# Side-chain swaps in a minibinder against a phasin domain-containing protein

The target is a phasin domain-containing protein from Cyanophyceae.

Target sequence: MEENSMPHEVAKERTQLAMEHARLAERHGMQLVERGKTLQQSASSQAAGQFIERQGELVQQHAKNAFELAKTAFESSGEAANQAYEASVEEHSKATEEYTKAIREFAELAQDHIEQSQARIKEVK

Starting binder: NIKKLAKDILELMKSFGFSEFDLYFAYFFLVEEVLEFLEEKKEKGDDDDDDDDEEIEELEEEVDKSAEIMKKVIKKVESKLPSKFASSVLSQ

In silico complex, binder last:
């Protein structure tokens, strides 16, 4: 027996997109973890690598939460669907925040390394 | 041989489709190989040759080109950071 409420055709399309975007965000988190581990193979980038790995794990956690909430929204109707969808967007926003922190750390690492490398090459010649 | 590596890395870094992390790893690899090469030349102690000085300057120039690409990548990443990741997020 279906509720006599507003149709969810628009919400279903939005919730399907939310699930797809959450999977992309999870993939980005997995990549951060992998890159963070690779950075840890060098002493000069070990601390940055640990931070980036940790942020990648947080991105994955929030992305997985966002996916499950979007799936719940897809499977629900009415206000329950709207509430789950809004929660999914919030979790995705948290994943974005953690991703941003990781990329800023990487940018700082790379900038410092370029400057140090150019100086080291000049000193050795 | 080391000059070929520097040119190959530069061409790789100009290629389409690599992430900023991949470009960093390529640059890092090149720098470490160049520094190892330069330190080995000094340890052997047989390099008073002027031809070596020319080779080293040419090598520095190639590495500097790779460094410039990396600097542009970092600047681009910093300037687009919120929109790049956010474009994969659902908006209302």
């Amino acid at each position: 027996m279906e509720e006599n409420s507003m149709p969810h055709e628009v919400a279903k399309e939005r919730t399907q997109l939310a699930m797809e975007h959450a999977r992309l965000a999870e993939r980005h988190g997995m990549q951060l973890v992998e890159r963070g581990k690779t950075l840890q193979q060098s002493a000069s980038s070990q601390a940055a690598g640990q931070f980036i790995e940790r942020q990648g794990e947080l991105v994955q956690q929030h992305a997985k939460n966002a996916f499950e909430l979007a799936k719940t929204a897809f499977e629900s109707s009415g206000e329950a669907a709207n509430q789950a969808y809004e929660a999914s967007v919030e979790e995705h926003s948290k994943a974005t925040e953690e991703y941003t922190k990781a990329i800023r750390e990487f940018a700082e690492l790379a900038q410092d390394h370029i400057e140090q490398s150019q100086a080291r090459i000049k000193e050795v010649k | 041989n080391i000059k070929k590596l520097a040119k190959d890395i530069l061409e790789l870094m100009k290629s389409f489709g690599f992430s900023e992390f991949d470009l960093y790893f390529a640059y890092f690899f090149l720098v470490e190989e160049v520094l190892e090469f330069l330190e080995e030349k000094k340890e052997k102690g047989d390099d008073d040759d002027d031809d070596d000085d020319e080779e080293i300057e040419e090598l520095e120039e190639e590495v500097d080109k790779s460094a410039e690409i990396m600097k542009k990548v970092i600047k681009k990443v910093e300037s687009k950071l919120p929109s790049k990741f956010a474009s994969s997020v659902l908006s209302q």

All structures and outcomes here are predictions from a structural model, unverified by experiment.

## Round 1

The swaps are Y24F, L38F and L81Q. In binder helix 2, Tyr24 lies against target Leu39, Phe106, Leu109, Ala110 and His113, and Leu38 against target Val124. Binder loop residue Leu81 covers target Thr100, Ile103 and Arg104.

Swapped into the starting baseline, these changes impair predicted binding and are dropped. The binder shifts: Phe24 keeps only target Phe106, Phe38 grazes its partner and Gln81 has no stable contact. Lost nonpolar packing probably contributes.

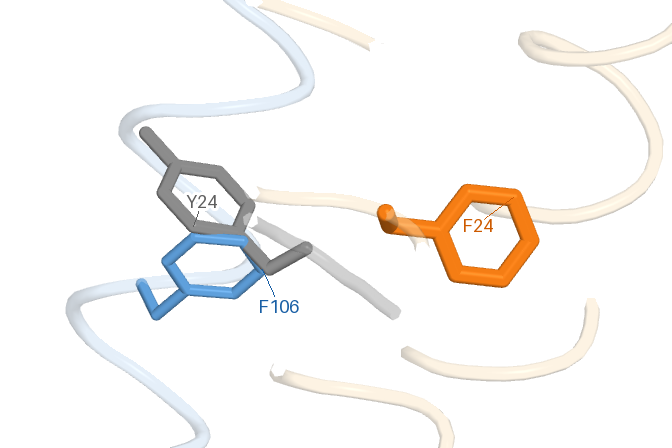
Y24F near target Phe106, with the old binder overlaid on the new pose (old side chain gray, new orange, target residues blue). In every panel, a dashed line is a polar contact in that particular model; the text follows the consensus of the predictions, so the two can differ.

## Round 2

F25M, V89D and L90F come next. Binder Phe25 rests on target Arg35, Thr38 and Leu39. In the binder's terminal loop, Val89 meets target His92 and Leu90 brushes target Arg14.

Relative to the baseline, the variant is a poorer predicted binder. The pose moves, Met25 loses target Arg35, Asp89 disengages and Phe90 only skims target Arg104. Adding charge may unsettle the loop's packing.

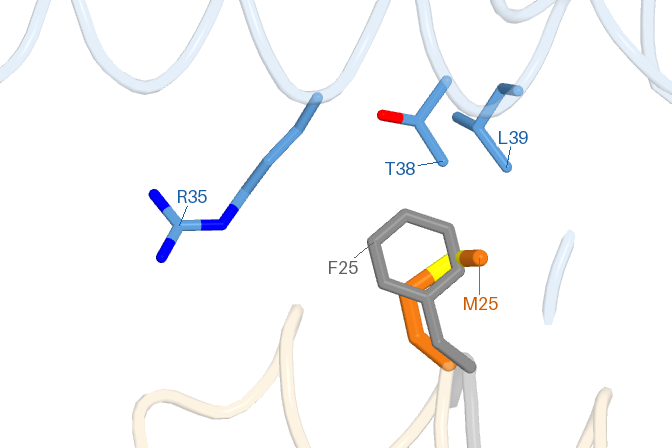
F25M beside target Arg35, Thr38 and Leu39.

## Round 3

E39Y replaces a glutamate that grazes target Val124, and V63Y a helix 3 valine resting on target Ile121.

Set against the baseline, the variant has far inferior predicted binding. Both tyrosines gain contacts, including hydrogen bonds from Tyr63 to target Ser117 and Gln118, but binder Phe21 leaves target Leu32 and Arg35. Bulk at one end may pry the other loose.

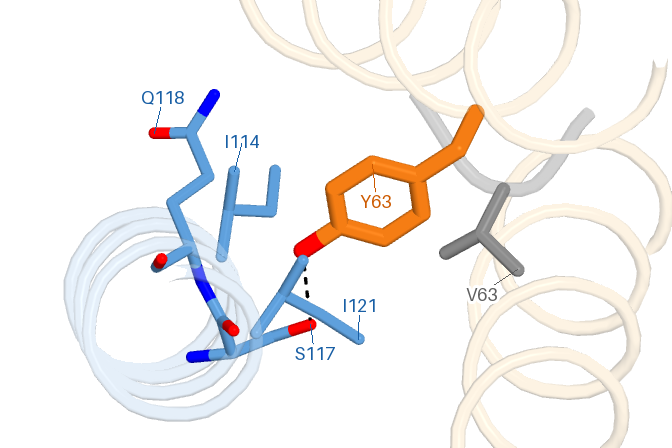
V63Y among target Ile114, Ser117, Gln118 and Ile121.

## Round 4

V63F and V89S replace the valines touching target Ile121 and His92, respectively.

In the baseline, the pair greatly impairs predicted binding. No reliable pose emerges, though round 3 also suggests that binder position 63 lacks room for a ring.

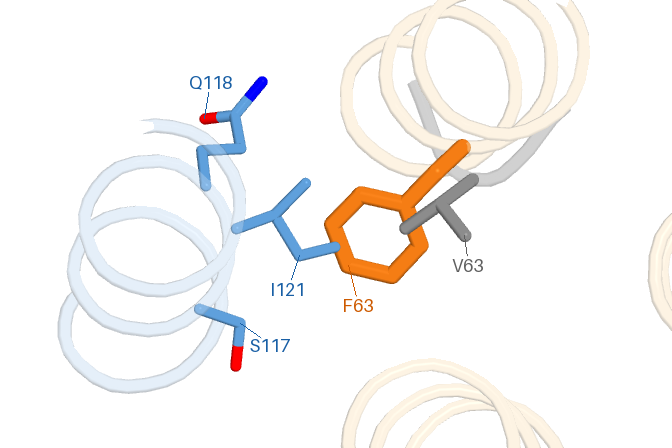
V63F near target Ser117, Gln118 and Ile121.

## Round 5

Y24E, M70K and L81Q alter binder Tyr24, which spans the target patch around Phe106 and His113, Met70, on target Ile114, and Leu81, beside target Ile103.

Compared with the baseline, this is a far poorer predicted binder. It cannot be placed with confidence, plausibly because charged and polar groups now face largely nonpolar surface.

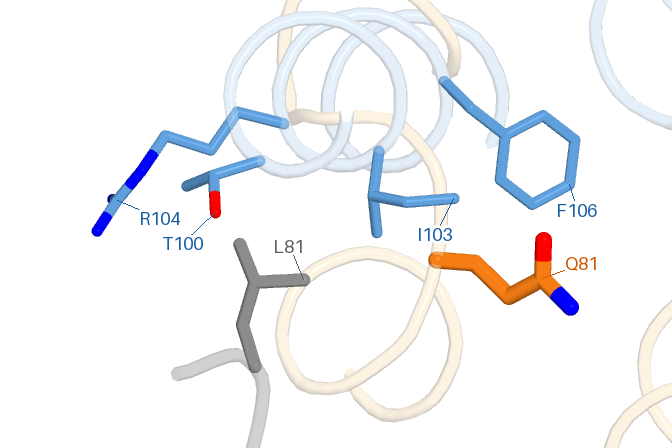
L81Q overlaid on the earlier pose, near target Thr100, Ile103, Arg104 and Phe106.

## Round 6

F28K replaces a helix 2 ring against target His113, and E78L a helix 3 glutamate against target Ala107.

Set against the baseline, the variant shows superior predicted binding and becomes the new baseline. Lys28 keeps target His113 and hydrogen-bonds to target Ser42, while Leu78 adds packing against target Arg104. Lysine may suit this polar edge, and leucine the aliphatic stem of arginine, enough to outweigh contacts lost at target Ile114, Gln118 and Ile121.

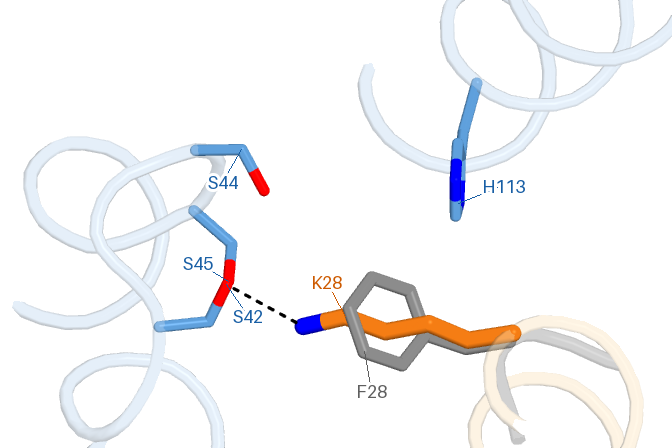
F28K with target Ser42, Ser44, Ser45 and His113.

## Round 7

F16L, F85P and V89P all fall in binder loops. Phe16 has no stable partner, Phe85 sits among target Ala25, His28, Ala95, Thr96 and Tyr99, and Val89 now touches target His21.

Swapped into the baseline, the trio boosts predicted binding and is carried forward. Leu16 stays uninvolved and Pro85 merely brushes target Ser93, but Pro89 meets target Tyr99. Binder Ser88 gains hydrogen bonds to target His92 and Thr96, and binder Val77 reaches target Ile103. Proline restricts the backbone and may favor a better-fitting loop.

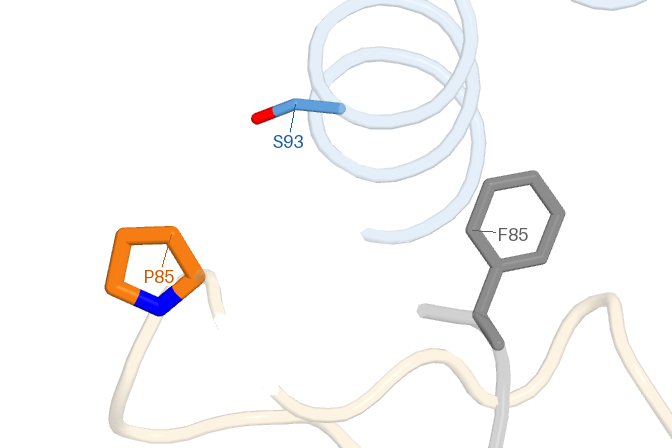
F85P near target Ser93, with the old binder overlaid on the new pose.

## Round 8

E20R changes a helix 2 glutamate on target Phe106, and L78K the leucine on target Arg104 and Ala107.

Relative to the baseline, they make a much poorer predicted binder. Arg20 keeps its partner, but Lys78 loses target Arg104, perhaps through charge repulsion, and binder Ser88 loses its hydrogen bonds.

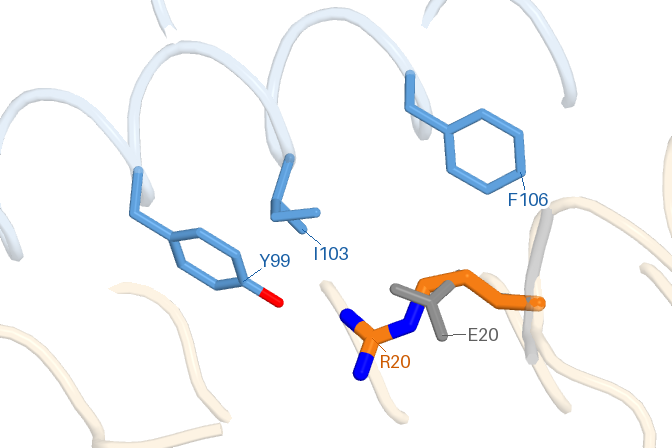
E20R beside target Tyr99, Ile103 and Phe106.

## Round 9

The swaps are E39K, A67K and A86M. Binder Glu39 now rests on target Val124, Ala67 skims target Ile114 and Gln118, and Ala86 has no lasting contact.

Against the baseline, predicted binding is far inferior. No dependable pose explains why, although lysine may crowd the space that Ala67 occupies.

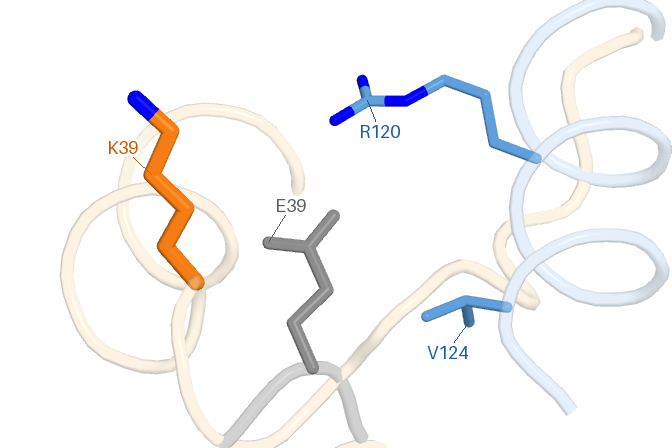
E39K overlaid on the earlier pose, near target Arg120 and Val124.

## Round 10

K28F and P89V restore two starting residues. Binder Lys28 contacts target Ser42 and His113, and Pro89 lies on target Tyr99.

Put into the baseline, the reversions sharply impair predicted binding. The pose shifts, Phe28 only grazes target His113 and Val89 finds no steady partner. The lysine's hydrogen bond, the proline's rigidity or both probably matter.

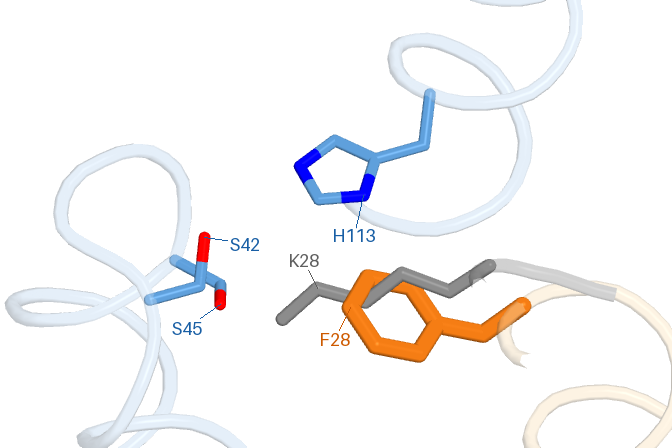
K28F with target Ser42, Ser45 and His113.

## Round 11

D22E, E60D and K71A alter charged binder residues. Asp22 and Glu60 form salt bridges with target Arg35 and Lys125, respectively, while Lys71 leans on target Ile114.

Relative to the baseline, the result is a far poorer predicted binder, with no trustworthy placement. Both acids keep their charge, so altered reach or the loss of lysine's packing may be responsible.

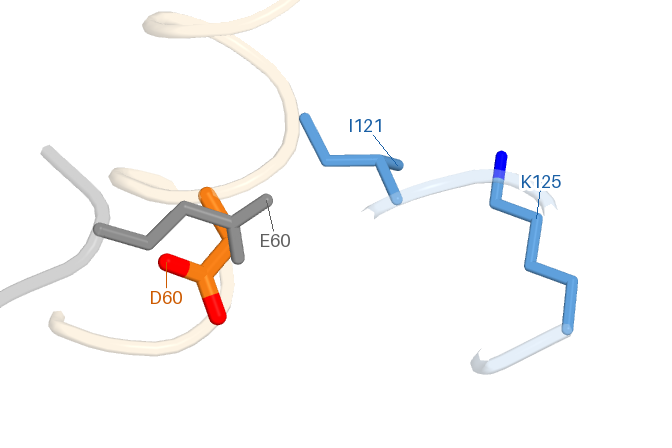
E60D near target Ile121 and Lys125.

## Round 12

F21N, Y27N and E39Y lie along binder helix 2. Phe21 nestles among target Leu32, Arg35, Ile52 and Phe106, Tyr27 meets target Ile114, and Glu39 meets target Val124.

Set against the baseline, the variant is far inferior in predicted binding, and its pose is uncertain. Small polar asparagines probably cannot replace rings on nonpolar surface, though E39Y, shared with round 3, may contribute.

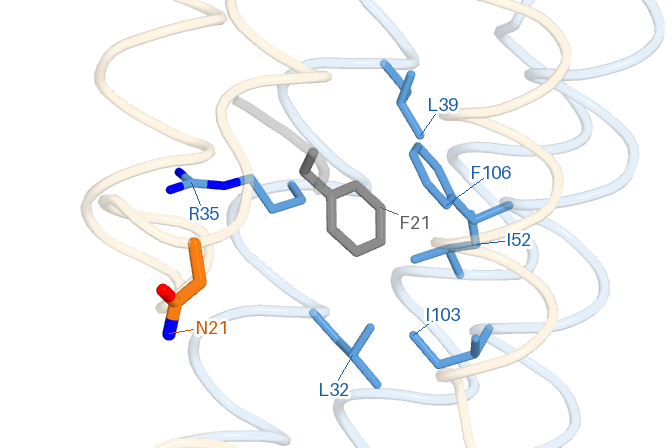
F21N overlaid on the earlier pose, among target residues including Leu32, Arg35, Ile52 and Phe106.

## Round 13

E60R replaces the glutamate contacting target Ile121 and Lys125, and L78K the leucine on target Arg104 and Ala107.

Swapped into the baseline, the pair impairs predicted binding. Arg60 trades the salt bridge for a hydrogen bond to the backbone of target Val124. Lys78 leaves target Arg104 and bonds with target Glu108 and Gln111. The new polar contacts apparently fail to repay the losses.

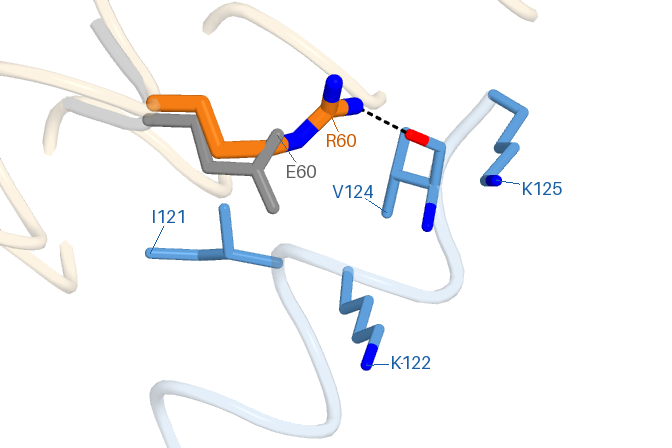
E60R beside target Ile121, Lys122, Val124 and Lys125.

## Round 14

Y24F removes the hydroxyl from a tyrosine now hydrogen-bonded to target His113, and S91R replaces a loop serine on target His21.

Compared with the baseline, the variant is a poorer predicted binder. Phe24 keeps the packing without the hydrogen bond, Arg91 has no stable contact, and binder Lys28 and Ser88 also lose hydrogen bonds. The hydroxyl may matter, but either swap could be responsible.

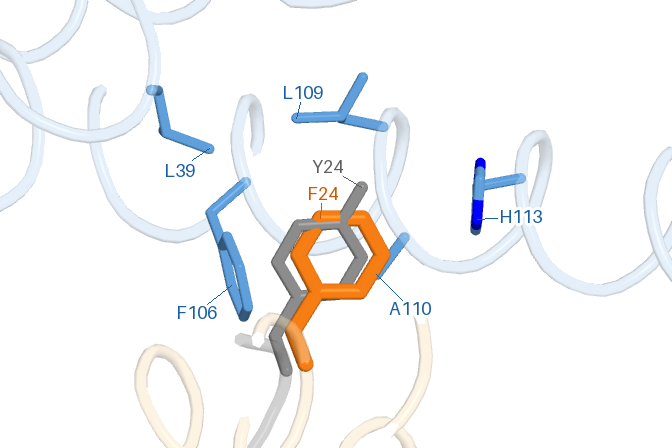
Y24F among target Leu39, Phe106, Leu109, Ala110 and His113.

## Round 15

E20R and F21I change neighbors that both touch target Phe106. Binder Phe21 also reaches target Leu32, Arg35 and Ile52.

Set against the baseline, predicted binding is far inferior. Ile21 loses target Leu32 and Ile52, and Arg20 hardly reaches target Phe106. Isoleucine probably underfills the pocket, while round 8 also casts suspicion on the arginine.

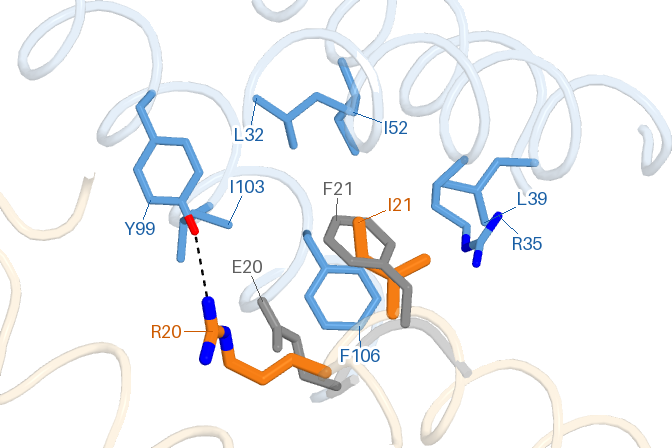
F21I and E20R among target residues including Leu32, Arg35, Ile52 and Phe106.

## Round 16

The swaps are E60D, L81M and Q92P. Binder Glu60 contacts target Ile121 and Lys125, Leu81 covers target Thr100 and Ile103, and Gln92 has a backbone hydrogen bond with target His28.

In the baseline, these changes impair predicted binding. Asp60 keeps the salt bridge but loses target Ile121, Met81 keeps its partners, and Pro92 exchanges the hydrogen bond for packing against target His21 and Leu24. The shorter acid or the lost bond may explain the decline.

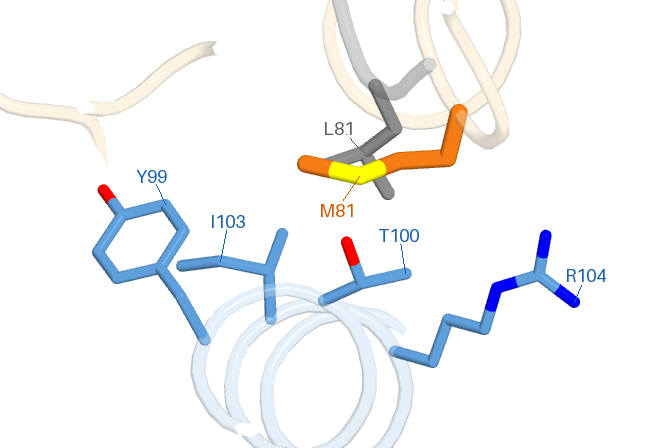
L81M near target Tyr99, Thr100, Ile103 and Arg104.

## What this target wants from a binder

The best design is the round 7 baseline, carrying F16L, F28K, E78L, F85P and V89P. Its predicted binding is far better than the starting binder's.

Final binder: NIKKLAKDILELMKSLGFSEFDLYFAYKFLVEEVLEFLEEKKEKGDDDDDDDDEEIEELEEEVDKSAEIMKKVIKKVLSKLPSKPASSPLSQ

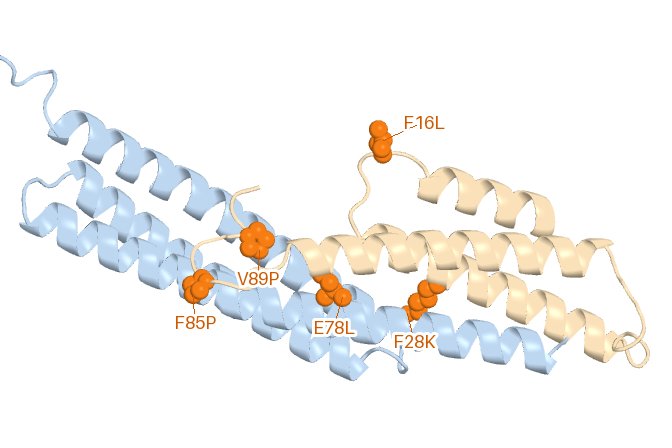
The final complex, with the target pale blue, the binder pale orange and side chains that differ from the start as orange spheres.

The predictions favor an aromatic core on binder helix 2: Phe21, Tyr24, Phe25 and Tyr27 cover the target surface around Leu32, Leu39, Phe106 and Ile114. Aliphatic binder residues extend it, with compact Val63 on target Ile121, and Ile74, Val77, Leu78 and Leu81 along the target helix around Ile103 and Ala107.

Around that core, they favor matched polar partners: binder Asp22, Glu32 and Glu60 opposite target Arg35, Arg120 and Lys125, and binder Lys28 reaching target Ser42. The preferred binder loop has prolines at 85 and 89, with Ser88 hydrogen-bonding and Leu90 filling the site first held by Phe85.

They disfavor rings at binder positions 39 and 63, positive charge at 20, 60 and 78, and smaller or more polar replacements at 21, 24 and 81. Because every swap comes with others, these preferences remain inferences.